# Editing an antibody Fv against a BrnT family toxin

The binder covers a largely hydrophobic surface on its target, a BrnT family toxin from Sphingomonadaceae. This surface consists mostly of strands, together with a stretch of helix and neighbouring loops.

Target sequence: MIIVWDEPKRQANLVEHGIDFADMGAGFFLSVLVIPAMDGRFAAIGEMHGTITVIFAAVGTEGVSLIFARPASITKPSLLP

Starting antibody Fv: VH: QVQLQQSGPGLVKPSGTLSLTCAVSGASISGLDQLSWVRQSPGRGLEWIGGIILKDITSYSPSLKSRVTMSVDQPKNQFSLHLTSVTAADTAVYYCARKHKRNVYWGQGTLVTVSS VL: DIQLTQSPSSLSVSVGDRVTITCRASQAIIFLLAWYQQKPGKAPKLLLYAADNLQSGVPSRFSGSGSGTDFTLTISSLQPEDFATYYCQHLTLNGFFGGGTKVEIK

Here is the predicted structure of the unmutated complex.
């Protein structure tokens, strides 16, 4: 699995949500709940020092492009950017 | 060790309601669980009926959507299937399943026969 | 909705044979494809998750590959306990199965 991101988005996400895309490994995506989100994107919901929601786009079939990540309520994840 | 124990009647009259419950032991039902019901008619393949995520968001197979409901009973650590207006075509072995992280746990299966 | 087409629907094979089963999605899907083994009277057993990741306790003769629309389960050298029916599943919000592939003796 290849994980990519836009560097300005990584920096913004770290400042605004305290989550660094660079800390996210392929193992996270193998152990999460993945559901469709808007605009052909996906939400991955799982544990990384607490419950987080990650919005991502598929890059081919073996890669993900990280869009944002934030702490999440287990009961109601955000499905929209 | 996590186990899924199914319960419910194995015989249902035509036009009645099929009702099954899946009790989870060895872990609490989590908002990160993907809970599913799957059935298999005699000599046929697996058919996904529907599922629950986040304990309350449901999705159902389009062919069954008008007749199926699913729910979680958090105090009892159980989830349930209701299928209304049954016919002989609904005769099958019914399985519950729980996906949690990299693991999928299955109930023992319940043969439900729709007959007079 | 994403449909999964498995081929072949059945195989007659001998112990020691290399077995290849394919699962084709009606449109390109992400990596969330699982493979299950089912023996008569038993619940399905997870073999592979996320297309090519071997479940704990599953023999290394089982492997998965593929991307996009075409996914493959391979048994490198069939053993007597591998005679069973095999299913692929794509599980996101919906969890549709392929039609199954029955692997039989001879």

All structures and binding effects here come from computation rather than experiment. Numbering is sequential along each chain; binder residues are marked heavy or light, and all others belong to the target. Each variant is built on and compared with the reference, the best design so far.

## Heavy Lys55Asn

Heavy Lys55, in CDR-H2, makes no lasting contact with the target. Does Lys55Asn weaken the interaction?

No, the predicted interaction is essentially unaffected, and the starting design remains the reference. Asparagine finds no stable partner either, which probably explains the tolerance, although some contacts elsewhere rearrange.

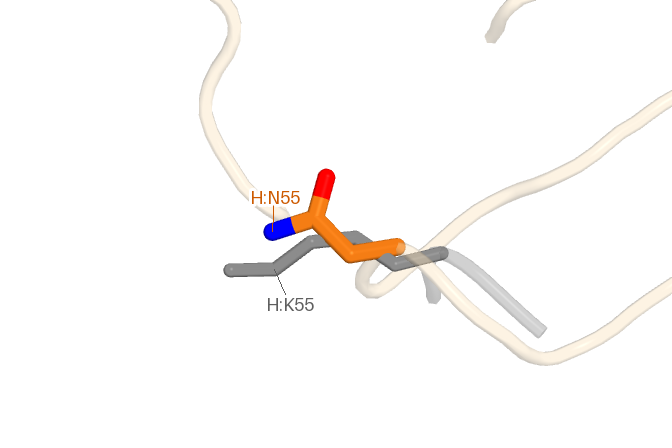
Heavy Lys55Asn, with the old side chain gray and the new one orange; target residues, blue in other close-ups, are too distant to appear. Only one of the repeated predictions is pictured each time, with dashes for its possible hydrogen bonds; a bond that most other predictions lack is treated as absent in the text.

## Heavy Ile53Leu

Heavy Ile53, in CDR-H2, rests against target strand residues Leu33 and Ile35. Should Ile53Leu go into the affinity-maturation round?

No; it is predicted to undermine binding severely. Leucine touches the same residues, so the contacts do not explain the loss. Isoleucine's branch near the backbone may fit this site better.

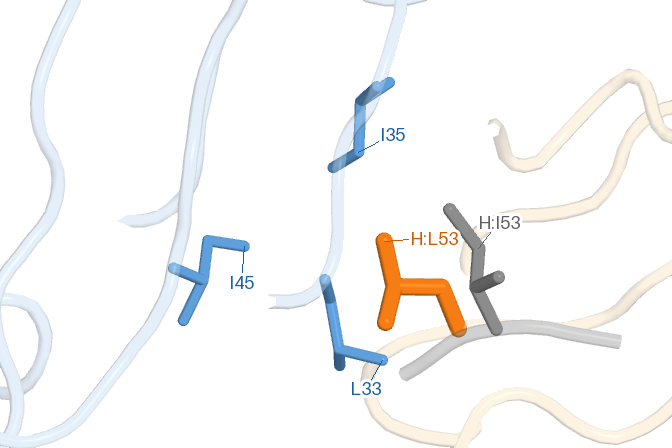
Heavy Ile53Leu beside target Leu33, Ile35 and Ile45.

## Heavy Asp33Ser

Heavy Asp33, in CDR-H1, has no consistent target partner. What does Asp33Ser do to the strength of the complex?

It strengthens the modelled complex, and this variant becomes the reference. Serine only grazes target Leu33, but heavy Leu32 moves from target Ile45 onto Leu33, and heavy Lys99 hydrogen-bonds to the backbone of target Val32. Removing a charge beside a hydrophobic strand may make the loop easier to bury.

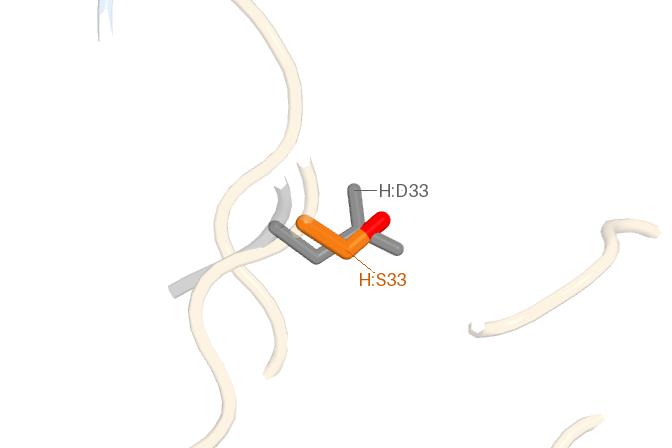
Heavy Asp33Ser, with no target residue near enough to be drawn.

## Heavy Leu54Phe

Heavy Leu54, in CDR-H2, brushes target Ile45 and Leu79. If Leu54Phe were made, would binding suffer?

No, predicted binding would hold steady, and the reference stays. The ring settles against target Ile45, but this fuller contact apparently brings little net benefit.

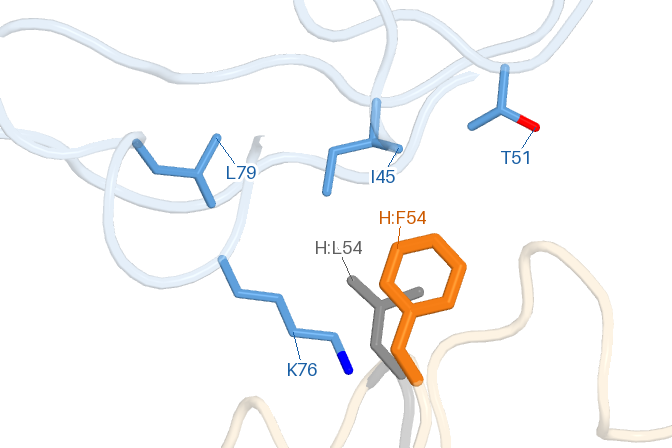
Heavy Leu54Phe with target Ile45, Thr51, Lys76 and Leu79.

## Light Ile30Asp

Light Ile30, in CDR-L1, lies against target Phe42, Phe56, Ala58 and Val64. True or false: the Ile30Asp variant and the reference bind about equally?

False; the variant is predicted to bind far worse. Aspartate retains only Ala58, and light Gly68 loses its backbone hydrogen bond with target Thr61. A carboxylate probably pays heavily for shedding water against this nonpolar patch.

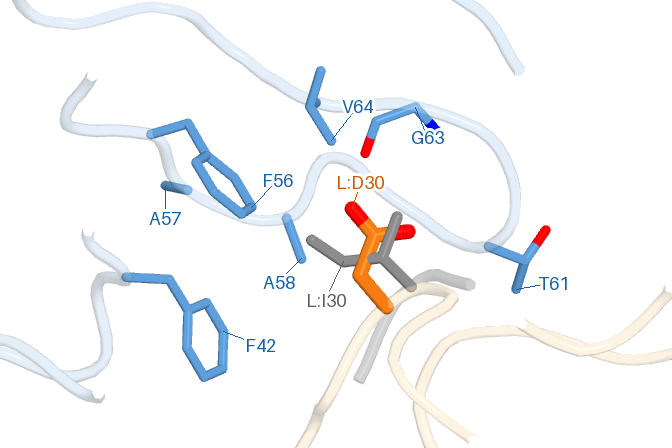
Light Ile30Asp facing target Phe42, Phe56, Ala58 and Val64.

## Light Phe31Val/Asn94Phe

Light Phe31, in CDR-L1, contacts target Met1 and Phe29, while light Asn94, in CDR-L3, meets target Pro36. Does Phe31Val/Asn94Phe weaken the interaction?

Yes, it greatly weakens the predicted interaction. Valine keeps Met1, exchanges Phe29 for Glu62 and forms a backbone hydrogen bond with Thr61. The new phenylalanine has no stable contact, and the binder shifts on the target. Losing the ring at light 31 may matter, but the edits' effects cannot be separated.

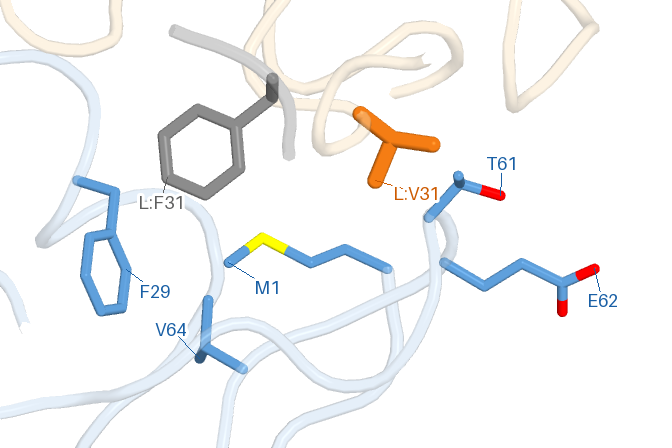
Light Phe31Val with target Met1, Phe29, Thr61 and Glu62.

## Heavy Arg102Asn/light Leu93Gly

Heavy Arg102, in CDR-H3, skims target Leu30; light Leu93, in CDR-L3, shares a backbone hydrogen bond with target Val34. Should Arg102Asn/Leu93Gly go into affinity maturation?

No; computed binding falls sharply. Asparagine has no lasting contact, and glycine loses the hydrogen bond, only brushing Val34, Ile35 and Pro36. Glycine's flexibility could loosen the pairing with this strand, though the heavy edit may also contribute.

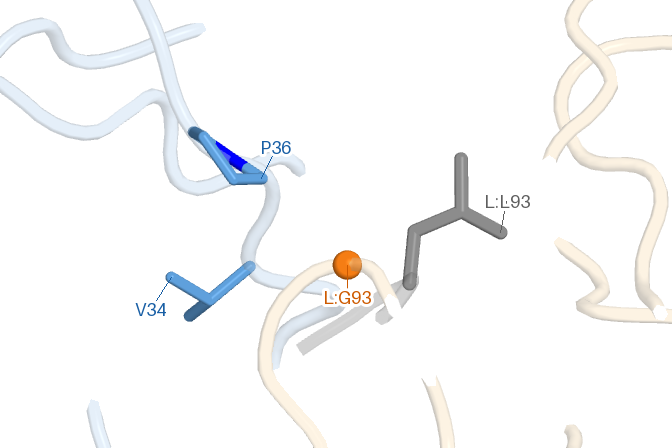
Light Leu93Gly beside target Val34 and Pro36.

## Heavy Asp56Asn/light Thr92Asn

Heavy Asp56, in CDR-H2, forms a salt bridge with target Lys76; light Thr92, in CDR-L3, nestles against target Val34, Pro36 and Phe42. What does Asp56Asn/Thr92Asn do to the strength of the complex?

It weakens the modelled complex greatly. The salt bridge disappears, and light Asn92 keeps only faint contact with Val34 and Pro36. The lost charge pair, the poorer packing or both could be responsible.

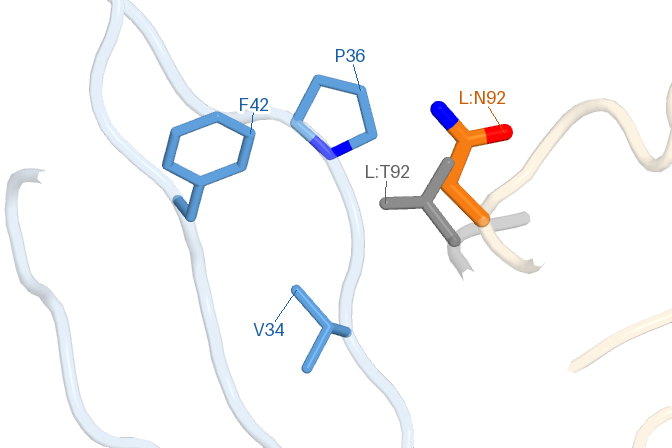
Light Thr92Asn with target Val34, Pro36 and Phe42.

## Light Ile30Ala

Light Ile30 still covers target Phe42, Phe56, Ala58 and Val64. If Ile30Ala were made, would binding suffer?

No, predicted binding would actually improve, and this variant becomes the reference. Alanine packs only against Ala58, but its backbone hydrogen-bonds with target Gly60, and the backbones of light Gly66 and Ser67 bond to target Thr61. A small, uncharged side chain may let the light chain settle against this loop without aspartate's burial penalty.

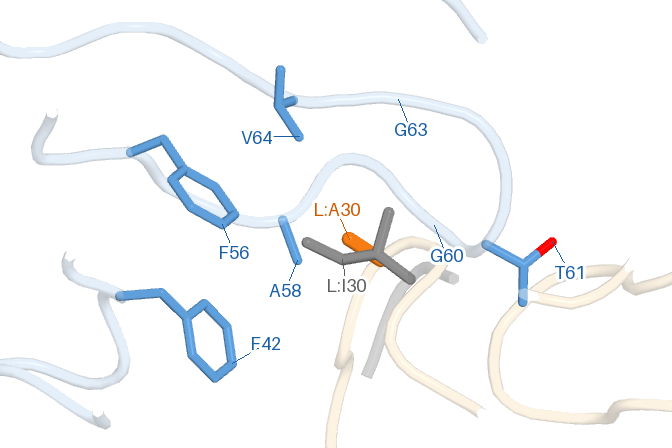
Light Ile30Ala with target Phe42, Phe56, Ala58, Gly60 and Thr61.

## Heavy Leu32Arg

Heavy Leu32, in CDR-H1, lies across target Leu33, Gly46 and Glu47. True or false: the Leu32Arg variant and the reference bind about equally?

False; the variant is expected to bind much worse. Arginine keeps those contacts and adds Ile45, a salt bridge with Glu47 and a hydrogen bond to Thr51. However, the light chain loses backbone hydrogen bonds to target Gly60 and Thr61. Accommodating a long, charged side chain may cost more across the interface than it earns locally.

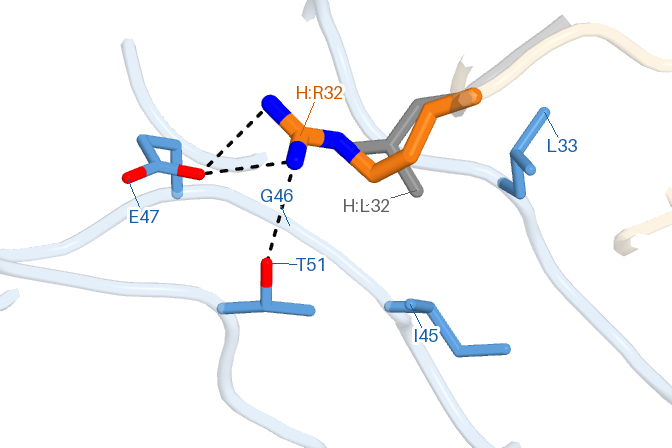
Heavy Leu32Arg among target Leu33, Ile45, Gly46, Glu47 and Thr51.

## Light Asn53Lys/Asn94Phe

Light Asn53, in CDR-L2, touches target helix residue Leu30, and light Asn94 touches target Pro36. Does Asn53Lys/Asn94Phe weaken the interaction?

Yes, the predicted interaction is far weaker. Both replacements keep their partners, but backbone hydrogen bonds from light Ala30 and Ser67 to the target disappear. Both variants carrying Asn94Phe fare badly, which casts suspicion on it without isolating its effect.

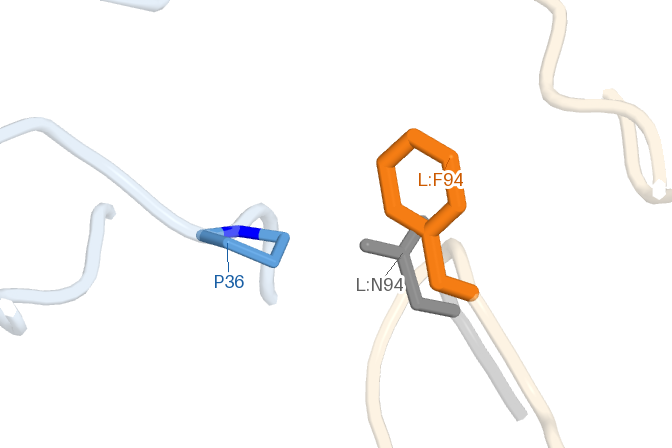
Light Asn94Phe beside target Pro36.

## Heavy Ser33Tyr/light Phe31Met

Heavy Ser33 grazes target Leu33, while light Phe31 presses against target Met1, Phe29 and Val64. Should Ser33Tyr/Phe31Met go into the affinity-maturation round?

No; it is predicted to undermine binding. Tyrosine still only grazes Leu33, methionine loses Val64, and light Ala30 and Ser67 again lose their backbone hydrogen bonds. A flexible chain may fill the site at light 31 less well than a ring, although either edit could cause the decline.

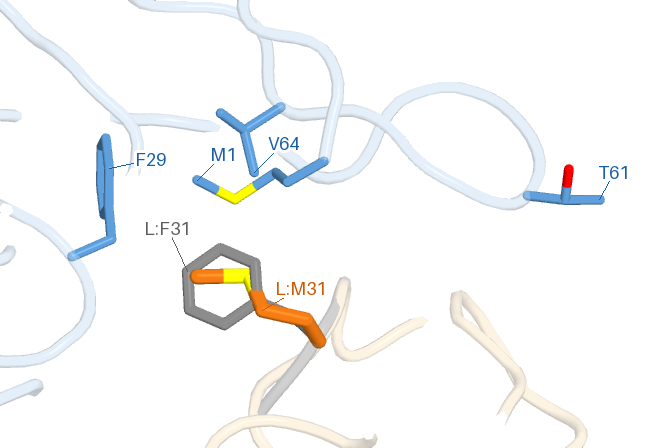
Light Phe31Met with target Met1, Phe29, Thr61 and Val64.

## Light Phe31Tyr/Leu93Ile

Light Phe31 contacts target Met1, Phe29 and Val64; light Leu93 pairs with the backbone of target Val34 and leans on Ile35. What does Phe31Tyr/Leu93Ile do to the strength of the complex?

It strengthens the modelled complex, and both edits enter the reference. Tyrosine keeps the ring's contacts, reaches Phe56 and hydrogen-bonds to the backbone of Phe29, while isoleucine reproduces leucine's contacts. This suggests a role for the hydroxyl, but neither edit is tested alone. Light Ala30 and Ser67 lose their backbone hydrogen bonds here too, so that loss need not be decisive.

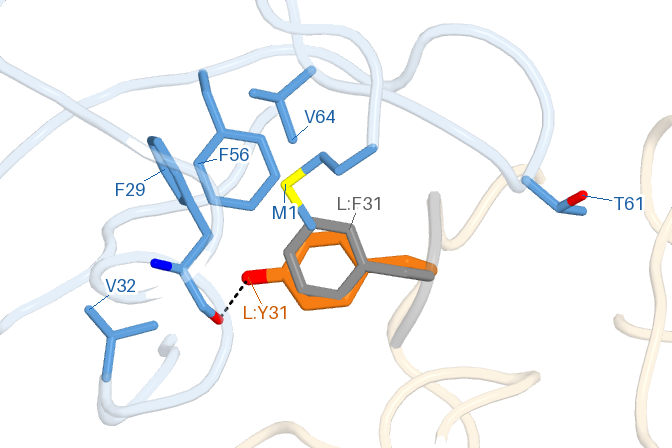
Light Phe31Tyr among target Met1, Phe29, Phe56 and Val64.

## Heavy Lys101Gln

Heavy Lys101, in CDR-H3, rests on target loop residue Ser31. If Lys101Gln were made, would binding suffer?

No, computed binding would hold steady, leaving the reference unchanged. Glutamine makes the same contact, suggesting that the positive charge is dispensable.

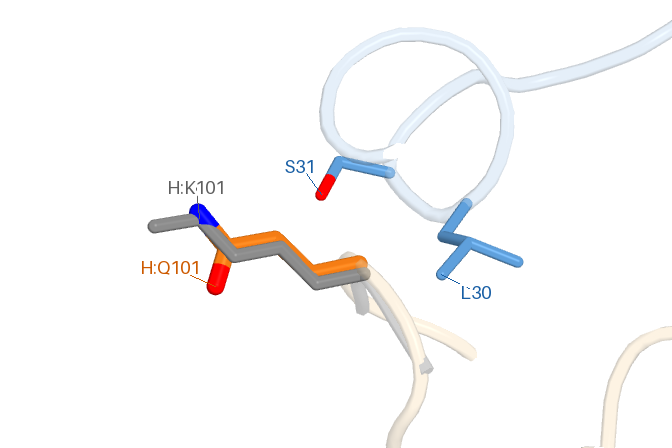
Heavy Lys101Gln beside target Leu30 and Ser31.

## Heavy Lys101Gly

Heavy Lys101Gly removes the side chain that meets target Ser31. True or false: this variant and the reference bind about equally?

True, they are predicted to bind about equally, and lysine stays. Glycine only skims Leu30 and Ser31, so side-chain packing here probably contributes little.

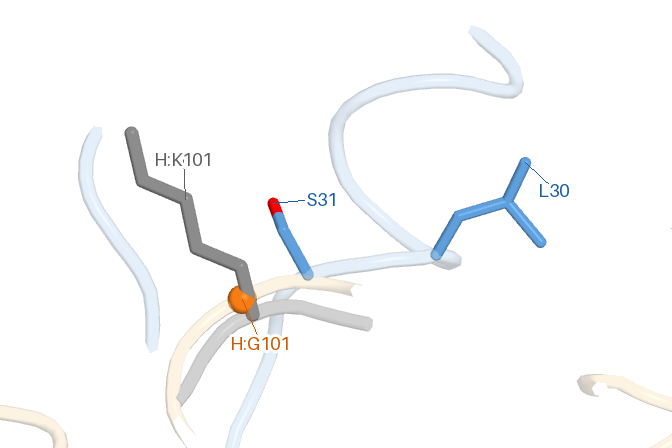
Heavy Lys101Gly beside target Leu30 and Ser31.

## Light Ile93Ala

Light Ile93 hydrogen-bonds with the backbone of target Val34 and lies against Ile35. Does Ile93Ala weaken the interaction?

Yes, it weakens the predicted interaction. The backbone bond survives, but target Ile35 loses contact with both this position and heavy Ile57. A larger aliphatic side chain seems necessary to cover it, consistent with the earlier glycine-containing variant.

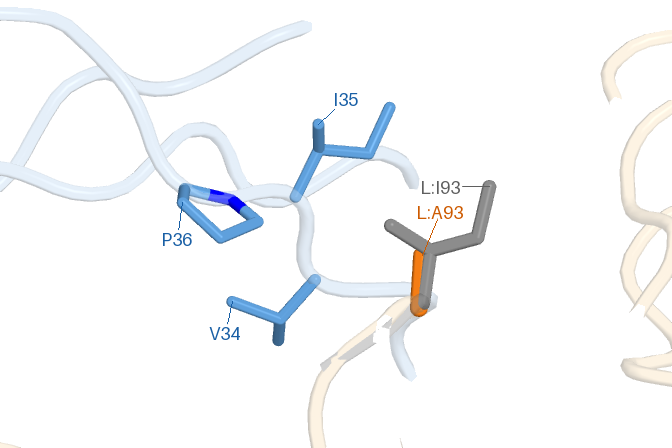
Light Ile93Ala with target Val34, Ile35 and Pro36.

## Light Leu32Phe

Light Leu32, in CDR-L1, sits against target Val34 and Phe42. Should Leu32Phe go into affinity maturation?

No; it is expected to reduce binding. The ring keeps Val34 but trades Phe42 for Phe56, while light Tyr31 loses target Phe56 and its hydrogen bond to Phe29, engaging Thr61 and Glu62 instead. The extra bulk probably crowds the tyrosine out of position.

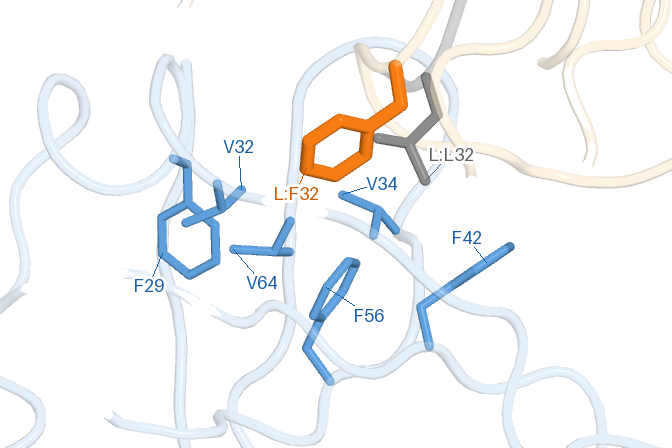
Light Leu32Phe with target Phe29, Val34, Phe42 and Phe56.

## Light Asn53His

Light Asn53 rests against target Leu30. What does Asn53His do to the strength of the complex?

Nothing notable in the prediction, so asparagine stays. Histidine keeps the Leu30 contact, suggesting that either polar side chain serves.

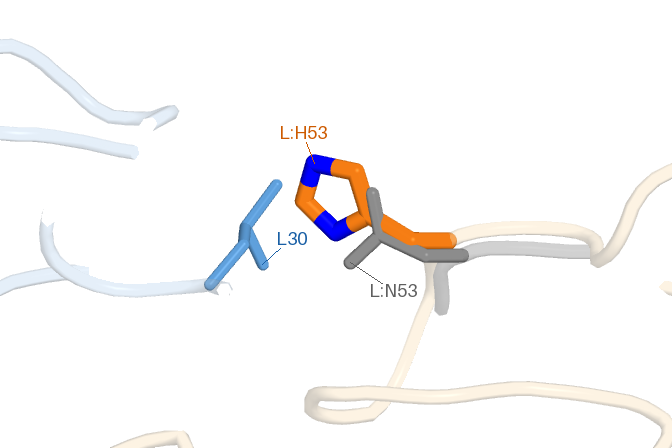
Light Asn53His beside target Leu30.

## Heavy Asp33Ser with light Ile30Ala/Phe31Tyr/Leu93Ile

The best design overall carries these four edits. It is predicted to bind far better than the starting design, and its interface is modelled with confidence.

Final sequence: VH: QVQLQQSGPGLVKPSGTLSLTCAVSGASISGLSQLSWVRQSPGRGLEWIGGIILKDITSYSPSLKSRVTMSVDQPKNQFSLHLTSVTAADTAVYYCARKHKRNVYWGQGTLVTVSS VL: DIQLTQSPSSLSVSVGDRVTITCRASQAIAYLLAWYQQKPGKAPKLLLYAADNLQSGVPSRFSGSGSGTDFTLTISSLQPEDFATYYCQHLTINGFFGGGTKVEIK

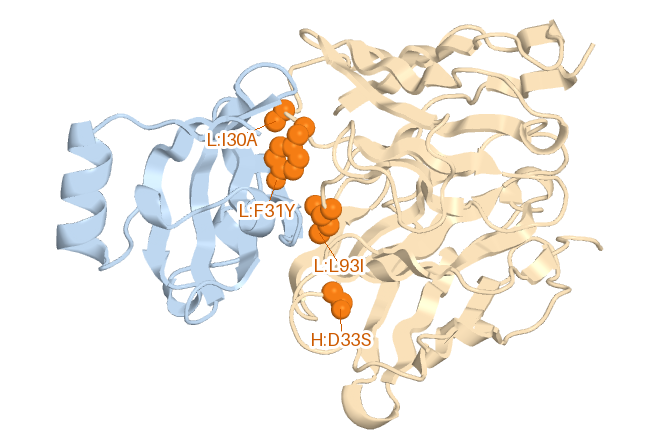
The whole final complex, with the target pale blue, the binder pale orange and side chains that differ from the start as orange spheres.

## What this target wants from a binder

The predictions favor closely fitted hydrophobic packing, supported by hydrogen bonds to the target's backbone. In CDR-L1, that means small, uncharged light Ala30 by target Ala58, an aromatic ring at light 31 against target Met1, Phe29, Phe56 and Val64, and light Leu32 over target Val34 and Phe42. Tyrosine at light 31 can also bond to the backbone of target Phe29.

Along the target strand from Leu33 to Pro36, the favored design keeps light Thr92, a large aliphatic residue at light 93, heavy Leu32 and heavy Ile53, with neutral serine at heavy 33. It also retains heavy Asp56 and light Asn94, whose individual importance is untested. Heavy 54, 55 and 101 tolerate the replacements tried, and light 53 accepts histidine.

The predictions argue against aspartate at light 30 or heavy 33, arginine at heavy 32, extra bulk at light 32 and trimming light 93. Even leucine for heavy Ile53 is strongly disfavored, so neither a conservative edit nor a gain in local contacts guarantees that predicted binding will hold.